Reading the interface of a minibinder for a heptose bisphosphate phosphatase

An exposed strand edge poses a mixed chemical problem: its backbone offers hydrogen bonds, while the surrounding side chains range from oily to charged. Such a site, flanked by helices and loops, is what a 69-residue minibinder faces on D,D-heptose 1,7-bisphosphate phosphatase from Eubacteriales. None of these binders has been made or assayed, so every structure and binding effect is a computed prediction.

Target sequence: MVCKAVFLDRDGTINVDKNYLYKIEDFEFIPGVIEALRIFQDKGYKLFIITNQSCIARGYCNEEDVIKLNDWMKKKLEGNGIYIEKIYYCPHLPNALISKYRKNCECRKPKLGLFNQAVKEFDVDLNQSIAIGDKQRDLAICEKSGCRGFIVPKNAIDNKMLGIAKQLDLL

Starting binder: QRPNVPVEDVRVRSSGSLEAVFGEIIAMLRRRGAEVLIKFFRLKHYYVLYRLPSGKLRAARARRKDAER

Backbone model:
């Protein structure tokens, strides 16, 4: 089974980036994102989230907080008919104060560990896939593959992701 | 007419972030009156799809410089 994917950053791309966000009451979707995700899904894309969550390594939250928030977000999206195939997160930081998370891992973007895991688990065809984020590291998979990378402004207020979704067939 | 969108190779002075390179390409295109539609990165190239005042669809392409690494 071959899959075409949208690889999505979370903070600043799906939700408003609020610097180490971990509380459900602080979570806000960026305008136009839900409709954009629906359009990608309607075009046959499977949706994946690849996110660096260094708040864990910095001690501002724990993994349970991140899992709870991601599960809540996934349920909210499901209520809108949007199905996230899987959420991957990196809890590490090379210079973390918390020793459990202090490491040079392969999963922290721009390293490709989580992207490669999704490709392997879901048989992703990178030539038919895209990546979207607000930082260059979110597009690292696009450096050496046919995956097309789209940059959006952090916390975009002008429906940039929706514009990408609507115009994707031009490519 | 996706196969028929002419691609112009352009030279950029910027070698830093994606934002700097796209910004330079977009500034050049806007001086020509173009409407920028989509920008994306693939296989060490920056692409900007745009529409001319005539309505014609075009793409500008710039290669990422390896020396940046």
């Amino acid at each position: 089974m071959v899959c075409k994917a949208v690889f999505l950053d979370r903070d600043g791309t799906i939700n408003v980036d609020k610097n180490y966000l971990y509380k459900i009451e602080d979570f806000e979707f960026i305008p136009g994102v839900i409709e954009a995700l629906r359009i990608f899904q309607d075009k046959g894309y499977k949706l994946f989230i690849i996110t660096n969550q260094s708040c864990i390594a910095r001690g501002y939250c724990n993994e349970e907080d991140v899992i709870k928030l991601n599960d809540w977000m996934k349920k909210k999206l499901e209520g809108n008919g949007i199905y996230i195939e899987k959420i991957y997160y990196c809890p590490h930081l090379p210079n973390a104060l918390i020793s459990k998370y202090r490491k040079n891992c392969e999963c922290r973007k721009p390293k490709l560990g989580l992207f490669n895991q999704a490709v392997k688990e879901f048989d992703v065809d990178l030539n038919q896939s895209i990546a979207i984020g607000d930082k260059q590291r979110d597009l690292a998979i696009c450096e050496k593959s046919g995956c097309r990378g789209f940059i959006v402004p952090k916390n975009a207020i002008d429906n940039k992701m929706l514009g990408i979704a609507k115009q994707l067939d031009l490519l | 007419q996706r196969p028929n969108v002419p691609v112009e190779d352009v030279r950029v002075r910027s070698s830093g972030s994606l934002e700097a390179v796209f910004g330079e390409i977009i500034a050049m295109l806007r001086r020509r009156g173009a409407e920028v539609l989509i920008k994306f990165f693939r296989l060490k190239h920056y692409y900007v799809l745009y529409r001319l005042p005539s309505g014609k669809l075009r793409a500008a392409r710039a290669r990422r410089k390896d020396a940046e690494r």

Residues numbered above 100 belong to the target, and all others mentioned belong to the binder. Each candidate is built on the current lead, initially the starting binder, and replaces it only if predicted to bind better.

The first candidate is Ser17Asp + Glu19Arg + Phe41Trp. Ser17 and Glu19 only graze the target, while Phe41, on the binder's second strand, rests against Cys142 and Glu143 and shares a backbone hydrogen bond with Gly149. True or false: these swaps would cost the binder some binding? True, predicted binding is lost. Trp41 keeps the hydrogen bond but trades Cys142 for Gln136 and Leu139, and Arg19 bonds to the backbone of Asp134. The larger ring may fit poorly, though no single swap can be blamed.

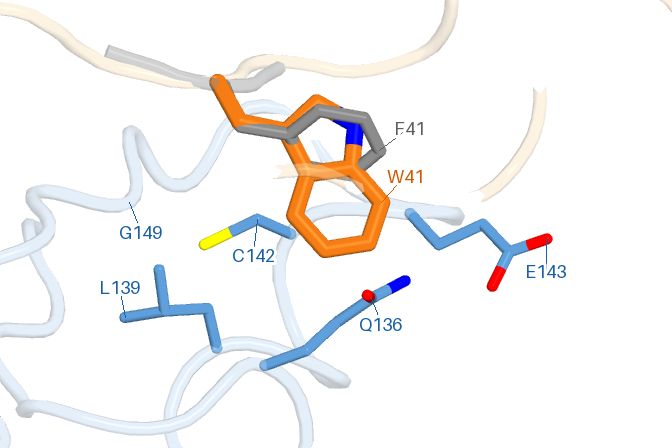
Phe41Trp near Gln136, Leu139, Cys142, Glu143 and Gly149, with the old side chain gray, the new one orange and target residues blue. The close-ups each come from a single predicted structure, whose polar contacts are dashed; only those that persist from model to model count as bonds in the text.

Lys39, on the same strand, brushes Gly149, Phe150 and Ile151. Can the Lys39Phe variant out-bind the current lead? No, it ties in the prediction. The ring settles against Lys160, a contact that apparently adds little.

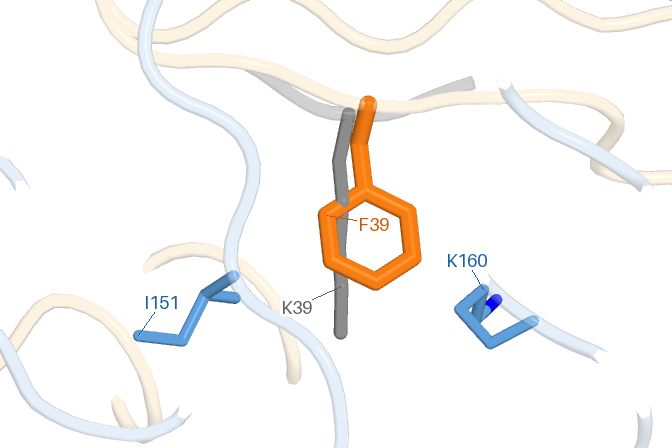
Lys39Phe with the target's Ile151 and Lys160.

Leu43, in the loop after that strand, touches Lys144 and Ser145 and forms a backbone hydrogen bond with Cys142. The claim is that Leu43Arg and the current lead bind about equally. True or false? True, as modelled. Arginine keeps the bond and the Ser145 contact while losing Lys144, suggesting that this position has room for a charge.

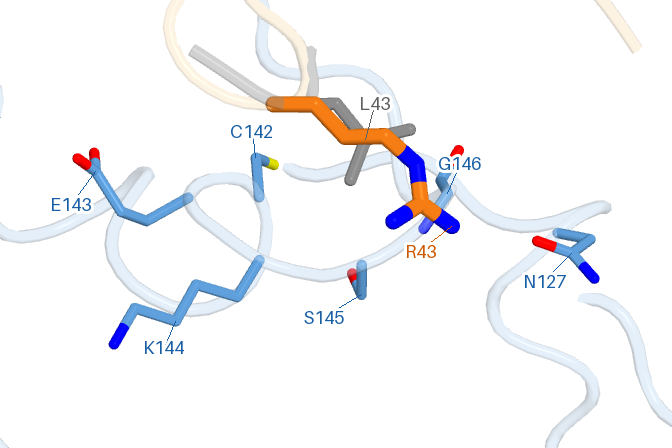
Leu43Arg with the target's Asn127 and the stretch from Cys142 to Gly146.

Phe40, on the second strand, lies against Arg148, Phe150 and Leu171. Does Phe40Asp raise, lower or preserve binding? It lowers predicted binding. Aspartate forms a salt bridge with Arg148 but still sits against Phe150 and Leu171. Stripping water from a charge beside those oily groups probably costs more than the bridge repays.

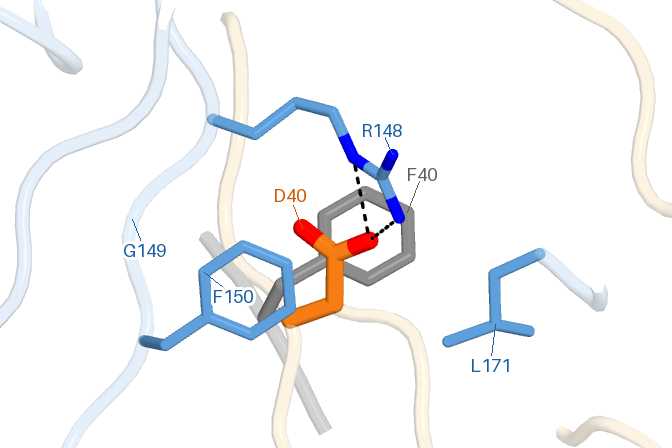
Phe40Asp with the target's Arg148, Gly149, Phe150 and Leu171.

Lys44, a loop residue, makes only glancing contact with Glu143. Is Lys44Arg predicted to be the better binder? No, it is predicted to be comparable. Arginine gains a salt bridge, a backbone hydrogen bond and packing, all with Glu143. Water may compete for these polar groups, leaving little net benefit.

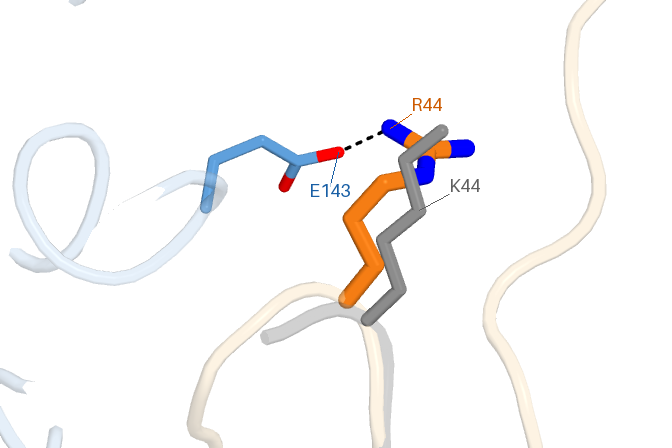
Lys44Arg with the target's Glu143.

Leu37Lys + Phe40Asp + Phe41Leu alters three residues of the second strand. Leu37 skims Gln167 and Leu170, Phe40 covers Arg148, Phe150 and Leu171, and Phe41 meets Cys142, Glu143 and Gly149. Is binding stronger or weaker? Far weaker, by prediction. No reliable bound arrangement emerges, so the new contacts are unknown. Asp40, unfavorable alone, probably contributes, but the other swaps' shares cannot be separated.

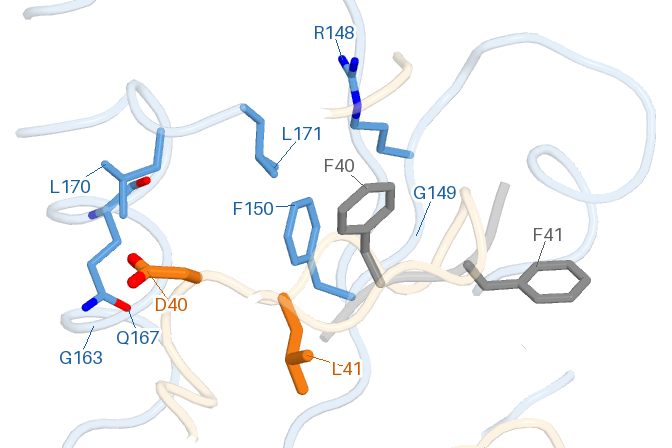
Phe41Leu and Phe40Asp, with the variant laid onto the earlier design's pose, near target residues including Arg148, Phe150 and Leu171.

Glu68, in the binder's tail, has no lasting contact with the target. True or false: Glu68Asp would cost some binding? False; predicted binding is retained. The shorter acid also stays clear of the target, which likely explains the tie.

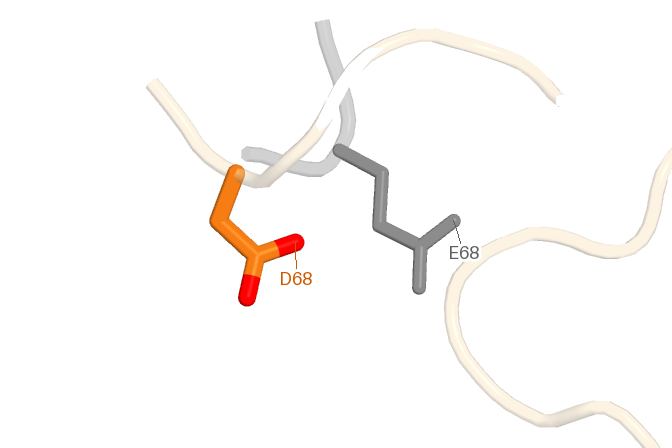
Glu68Asp, with the old binder laid onto the new pose and no target residue close enough to draw.

Lys39Arg keeps the positive charge of a residue that lightly touches Gly149, Phe150 and Ile151. Can it out-bind the current lead? No, the two are computed to be level. Arg39 packs against Ile151 and pairs with its backbone. The binder's N-terminal loop also shifts, with Pro3 replacing Arg2 against Leu171 and Asn4 bonding to Asp169 and Leu170, while Leu49 leaves Leu170. Gains and losses may cancel.

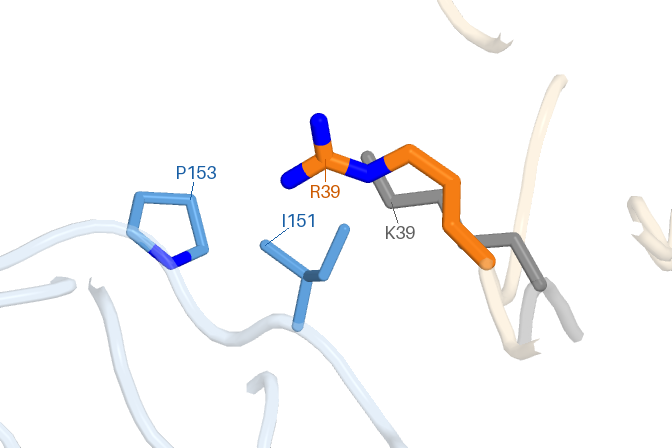
Lys39Arg with the target's Ile151 and Pro153.

Glu68Tyr puts a ring on the tail, where glutamate has no steady partner. The claim is that this variant and the current lead bind about equally. True or false? True, according to the prediction. Tyrosine finds no partner either, so the position seems too remote to matter.

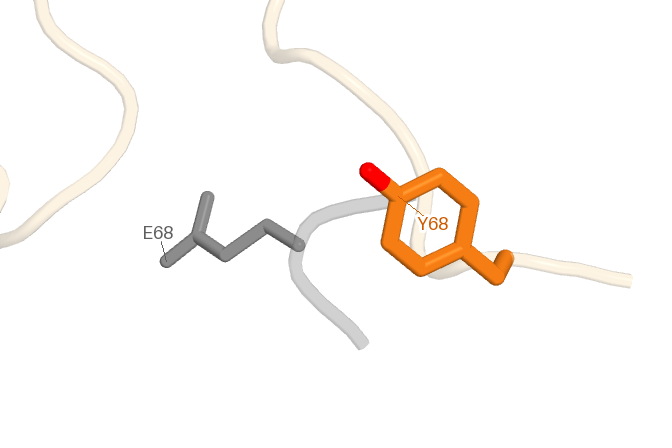
Glu68Tyr, with the old binder laid onto the new pose and no target residue within drawing range.

Lys39Met + Phe40Asn changes the lysine that brushes the target strand and the ring lying on Arg148, Phe150 and Leu171. Does the pair raise, lower or preserve binding? It preserves predicted binding. Met39 leans on Ile151, Asn40 keeps only Phe150, and the N-terminal loop shifts as before. A neutral amide may be easier to accommodate than aspartate, or methionine may offset a loss.

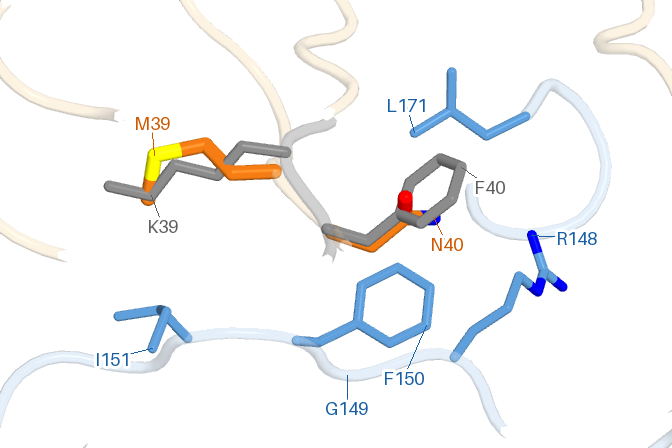
Phe40Asn and Lys39Met with the target's Arg148, Gly149, Phe150, Ile151 and Leu171.

Phe41Ile replaces the ring beside Cys142 and Glu143 with a branched chain. Is this predicted to be the better binder? No, it comes out comparable. Isoleucine keeps the Gly149 backbone bond and nestles against Leu139, Cys142 and Gly149. Nonpolar packing appears sufficient here without an aromatic ring.

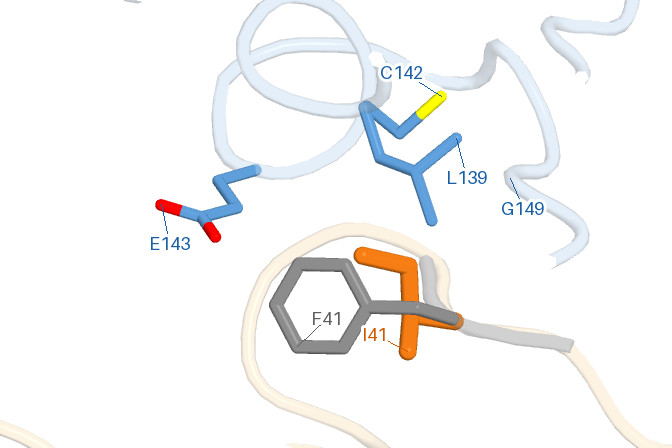
Phe41Ile with the target's Leu139, Cys142, Glu143 and Gly149.

Next comes Leu37His + Phe41Leu + Leu43Trp. Leu37 grazes Gln167 and Leu170, Phe41 rests on Cys142 and Glu143, and Leu43 meets Lys144 and Ser145. Is binding stronger or weaker? Neither; it is predicted to be about equal. His37 stays marginal, Leu41 contacts Leu139 and Cys142, and Trp43 extends to Gly146. The backbone bonds to Gly149 and Cys142 survive. Leucine therefore seems acceptable at 41, and unlikely by itself to explain the earlier collapse.

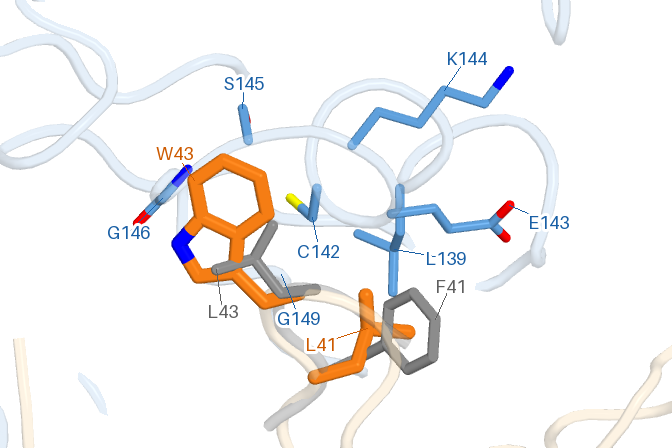
Phe41Leu and Leu43Trp with the target's Leu139, Gly149 and the stretch from Cys142 to Gly146.

Leu57, on the fourth strand, has no persistent target contact. True or false: Leu57Ile would cost some binding? False; binding is expected to hold. Isoleucine just reaches Leu170, probably too lightly to count.

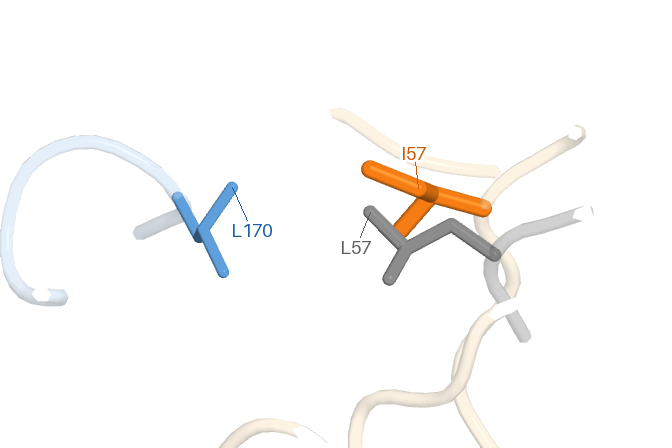
Leu57Ile with the target's Leu170.

In Gly16Thr + Ile38Ser, the loop glycine being replaced skims Gln136, while the strand isoleucine sits among Phe150, Gln167, Leu170 and Leu171. Can this candidate out-bind the current lead? No, it falls short in the prediction. Thr16 has no steady contact, and Ser38 only brushes Phe150, Ile164 and Gln167. An underfilled hydrophobic patch is the likely cause, although removing glycine could also strain its loop.

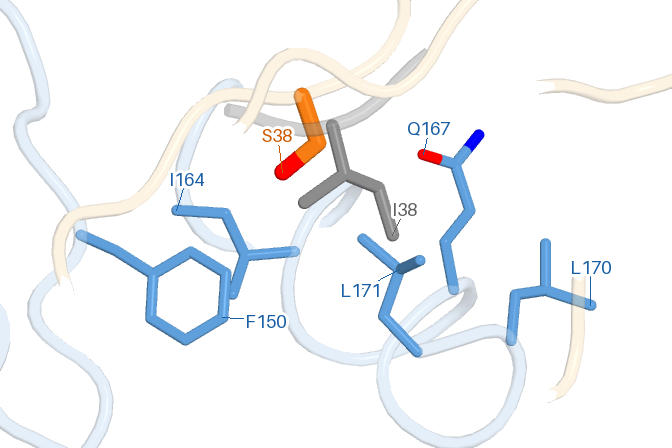
Ile38Ser with the target's Phe150, Ile164, Gln167, Leu170 and Leu171.

Ile38Asn + Phe41Glu replaces both the isoleucine in that patch and the ring against Cys142 and Glu143. The claim is that this variant and the current lead bind about equally. True or false? False; it is predicted to bind far worse. Asn38 touches Phe150 and Ile164 but loses Gln167 and both leucines. Glu41 keeps only the Gly149 backbone bond and brings a negative charge near Glu143. Losing two nonpolar anchors together plausibly explains the large drop.

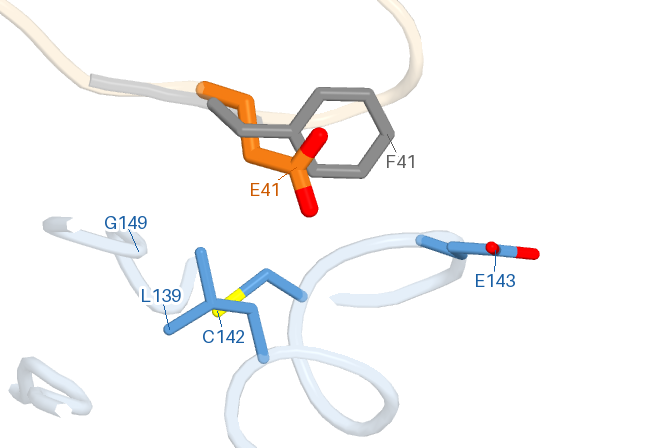
Phe41Glu with the target's Leu139, Cys142, Glu143 and Gly149.

Leu57Arg + Arg64Met changes a leucine with no steady contact and a loop arginine that forms a salt bridge with Glu143. Does it raise, lower or preserve binding? Computed binding is preserved. Arg57 grazes Leu170, Met64 lies against Glu143, and new hydrogen bonds link Leu37 to Gln167 and Lys44 to Glu143. The bridge seems dispensable, at least with these contacts in its place.

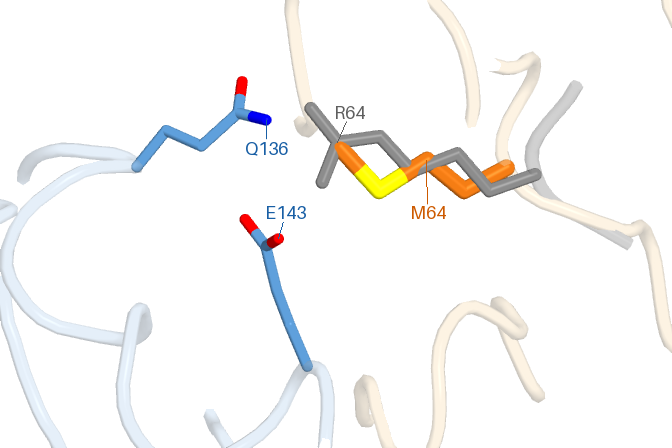
Arg64Met with the target's Gln136 and Glu143.

Leu43Ile moves the branch point of the loop residue that touches Lys144 and Ser145 and bonds to the Cys142 backbone. Is it predicted to be the better binder? Yes, and it becomes the current lead. Ile43 keeps only the Lys144 contact, while Asn4 engages Asp169 and Leu170. The contacts do not explain the gain, since similar Asn4 bonds appear in candidates that tie or lose. Branching near the backbone might favor a useful loop shape.

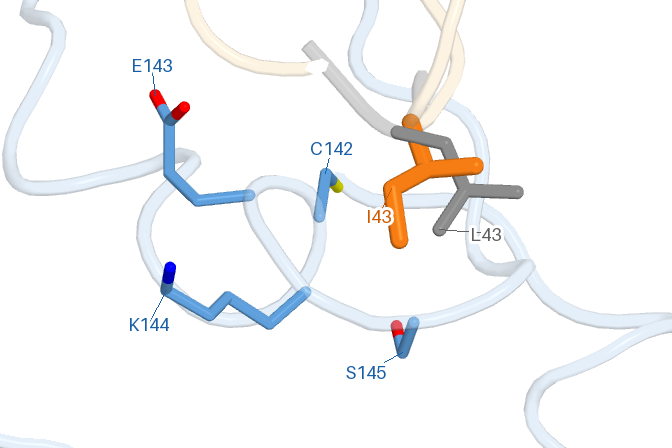
Leu43Ile with the target's Cys142, Glu143, Lys144 and Ser145.

With Ile43 in place, Val36Tyr + Phe40Tyr changes two second-strand residues. Val36 just reaches Lys160, and Phe40 lies on Arg148, Phe150 and Leu171. Is binding stronger or weaker? Stronger, by prediction, so both swaps join the current lead. Tyr36 packs against Lys160, and Tyr40 keeps all three partners. A ring along the lysine's hydrocarbon stem could supply the gain, but neither swap is tried alone.

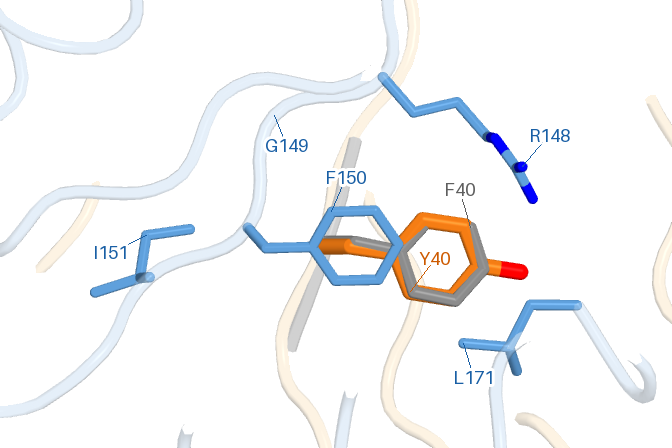
Phe40Tyr with the target's Arg148, Gly149, Phe150, Ile151 and Leu171.

Pro3Leu + Asn4Arg + Leu52Thr is built on that design. In the N-terminal loop, Pro3 grazes Leu170 and Leu171, while Asn4 packs against Leu170 and bonds to its backbone and that of Asp169. Leu52, on the third strand, has no steady contact. True or false: these swaps would cost some binding? False; predicted binding improves, and all three are kept. Leu3 settles on Leu171, Arg4 holds Leu170 but releases Asp169, and Thr52 stays clear. Tyr36 gains a hydrogen bond with Lys160, and Ile38 reaches Gly163. Better coverage of the target's terminal leucines may help, though the credit cannot be divided.

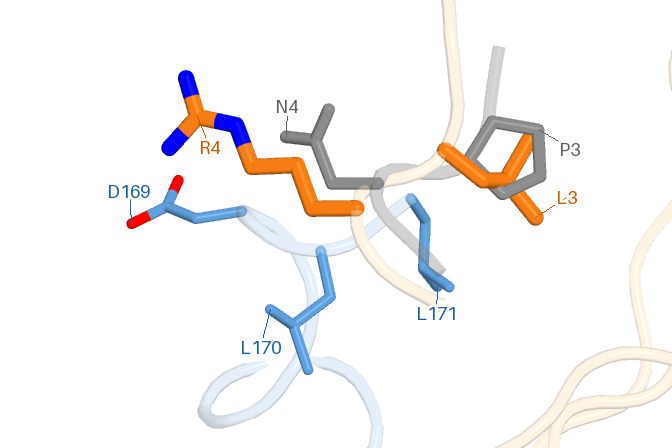
Asn4Arg and Pro3Leu with the target's Asp169, Leu170 and Leu171.

This candidate is the best overall, carrying Pro3Leu + Asn4Arg + Val36Tyr + Phe40Tyr + Leu43Ile + Leu52Thr. It is predicted to bind far better than the starting binder, with a confidently modelled interface.

Final binder: QRLRVPVEDVRVRSSGSLEAVFGEIIAMLRRRGAEYLIKYFRIKHYYVLYRTPSGKLRAARARRKDAER

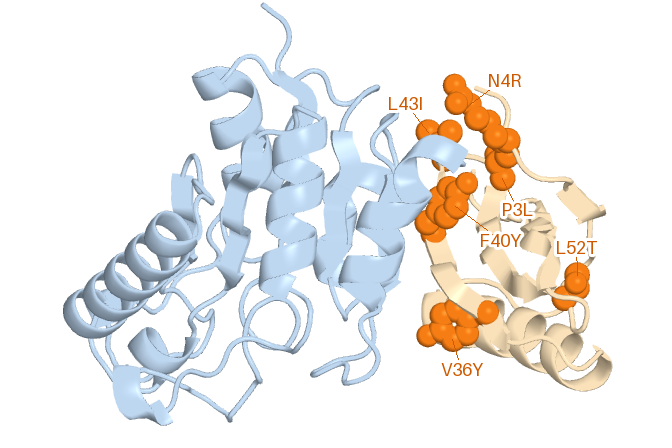
The whole final complex, with the target pale blue, the binder pale orange and side chains that differ from the start as orange spheres.

For this target, the predictions favor a binder strand paired through its backbone, at 39 with Ile151 and at 41 with Gly149, and flanked by nonpolar packing. Position 38 suits a hydrophobic side chain such as isoleucine against Phe150, Ile164 and Leu171. Position 41 accepts phenylalanine, isoleucine or leucine beside Leu139 and Cys142. Position 40 does well with phenylalanine or tyrosine over Arg148, Phe150 and Leu171, although asparagine is tolerated alongside Met39.

Around this core, isoleucine is the preferred residue of those tried at 43. The best design also sets Tyr36 against Lys160, Leu3 and Arg4 against the terminal leucines, and the unchanged Leu18 and Phe22 against Ile151. The side chains at 39, 44, 57, 64 and 68 seem to offer latitude.

The predictions argue against aspartate at 40 and, from combined swaps only, against small polar residues at 38 and glutamate or tryptophan at 41. They give no reason to trade nonpolar packing for a salt bridge.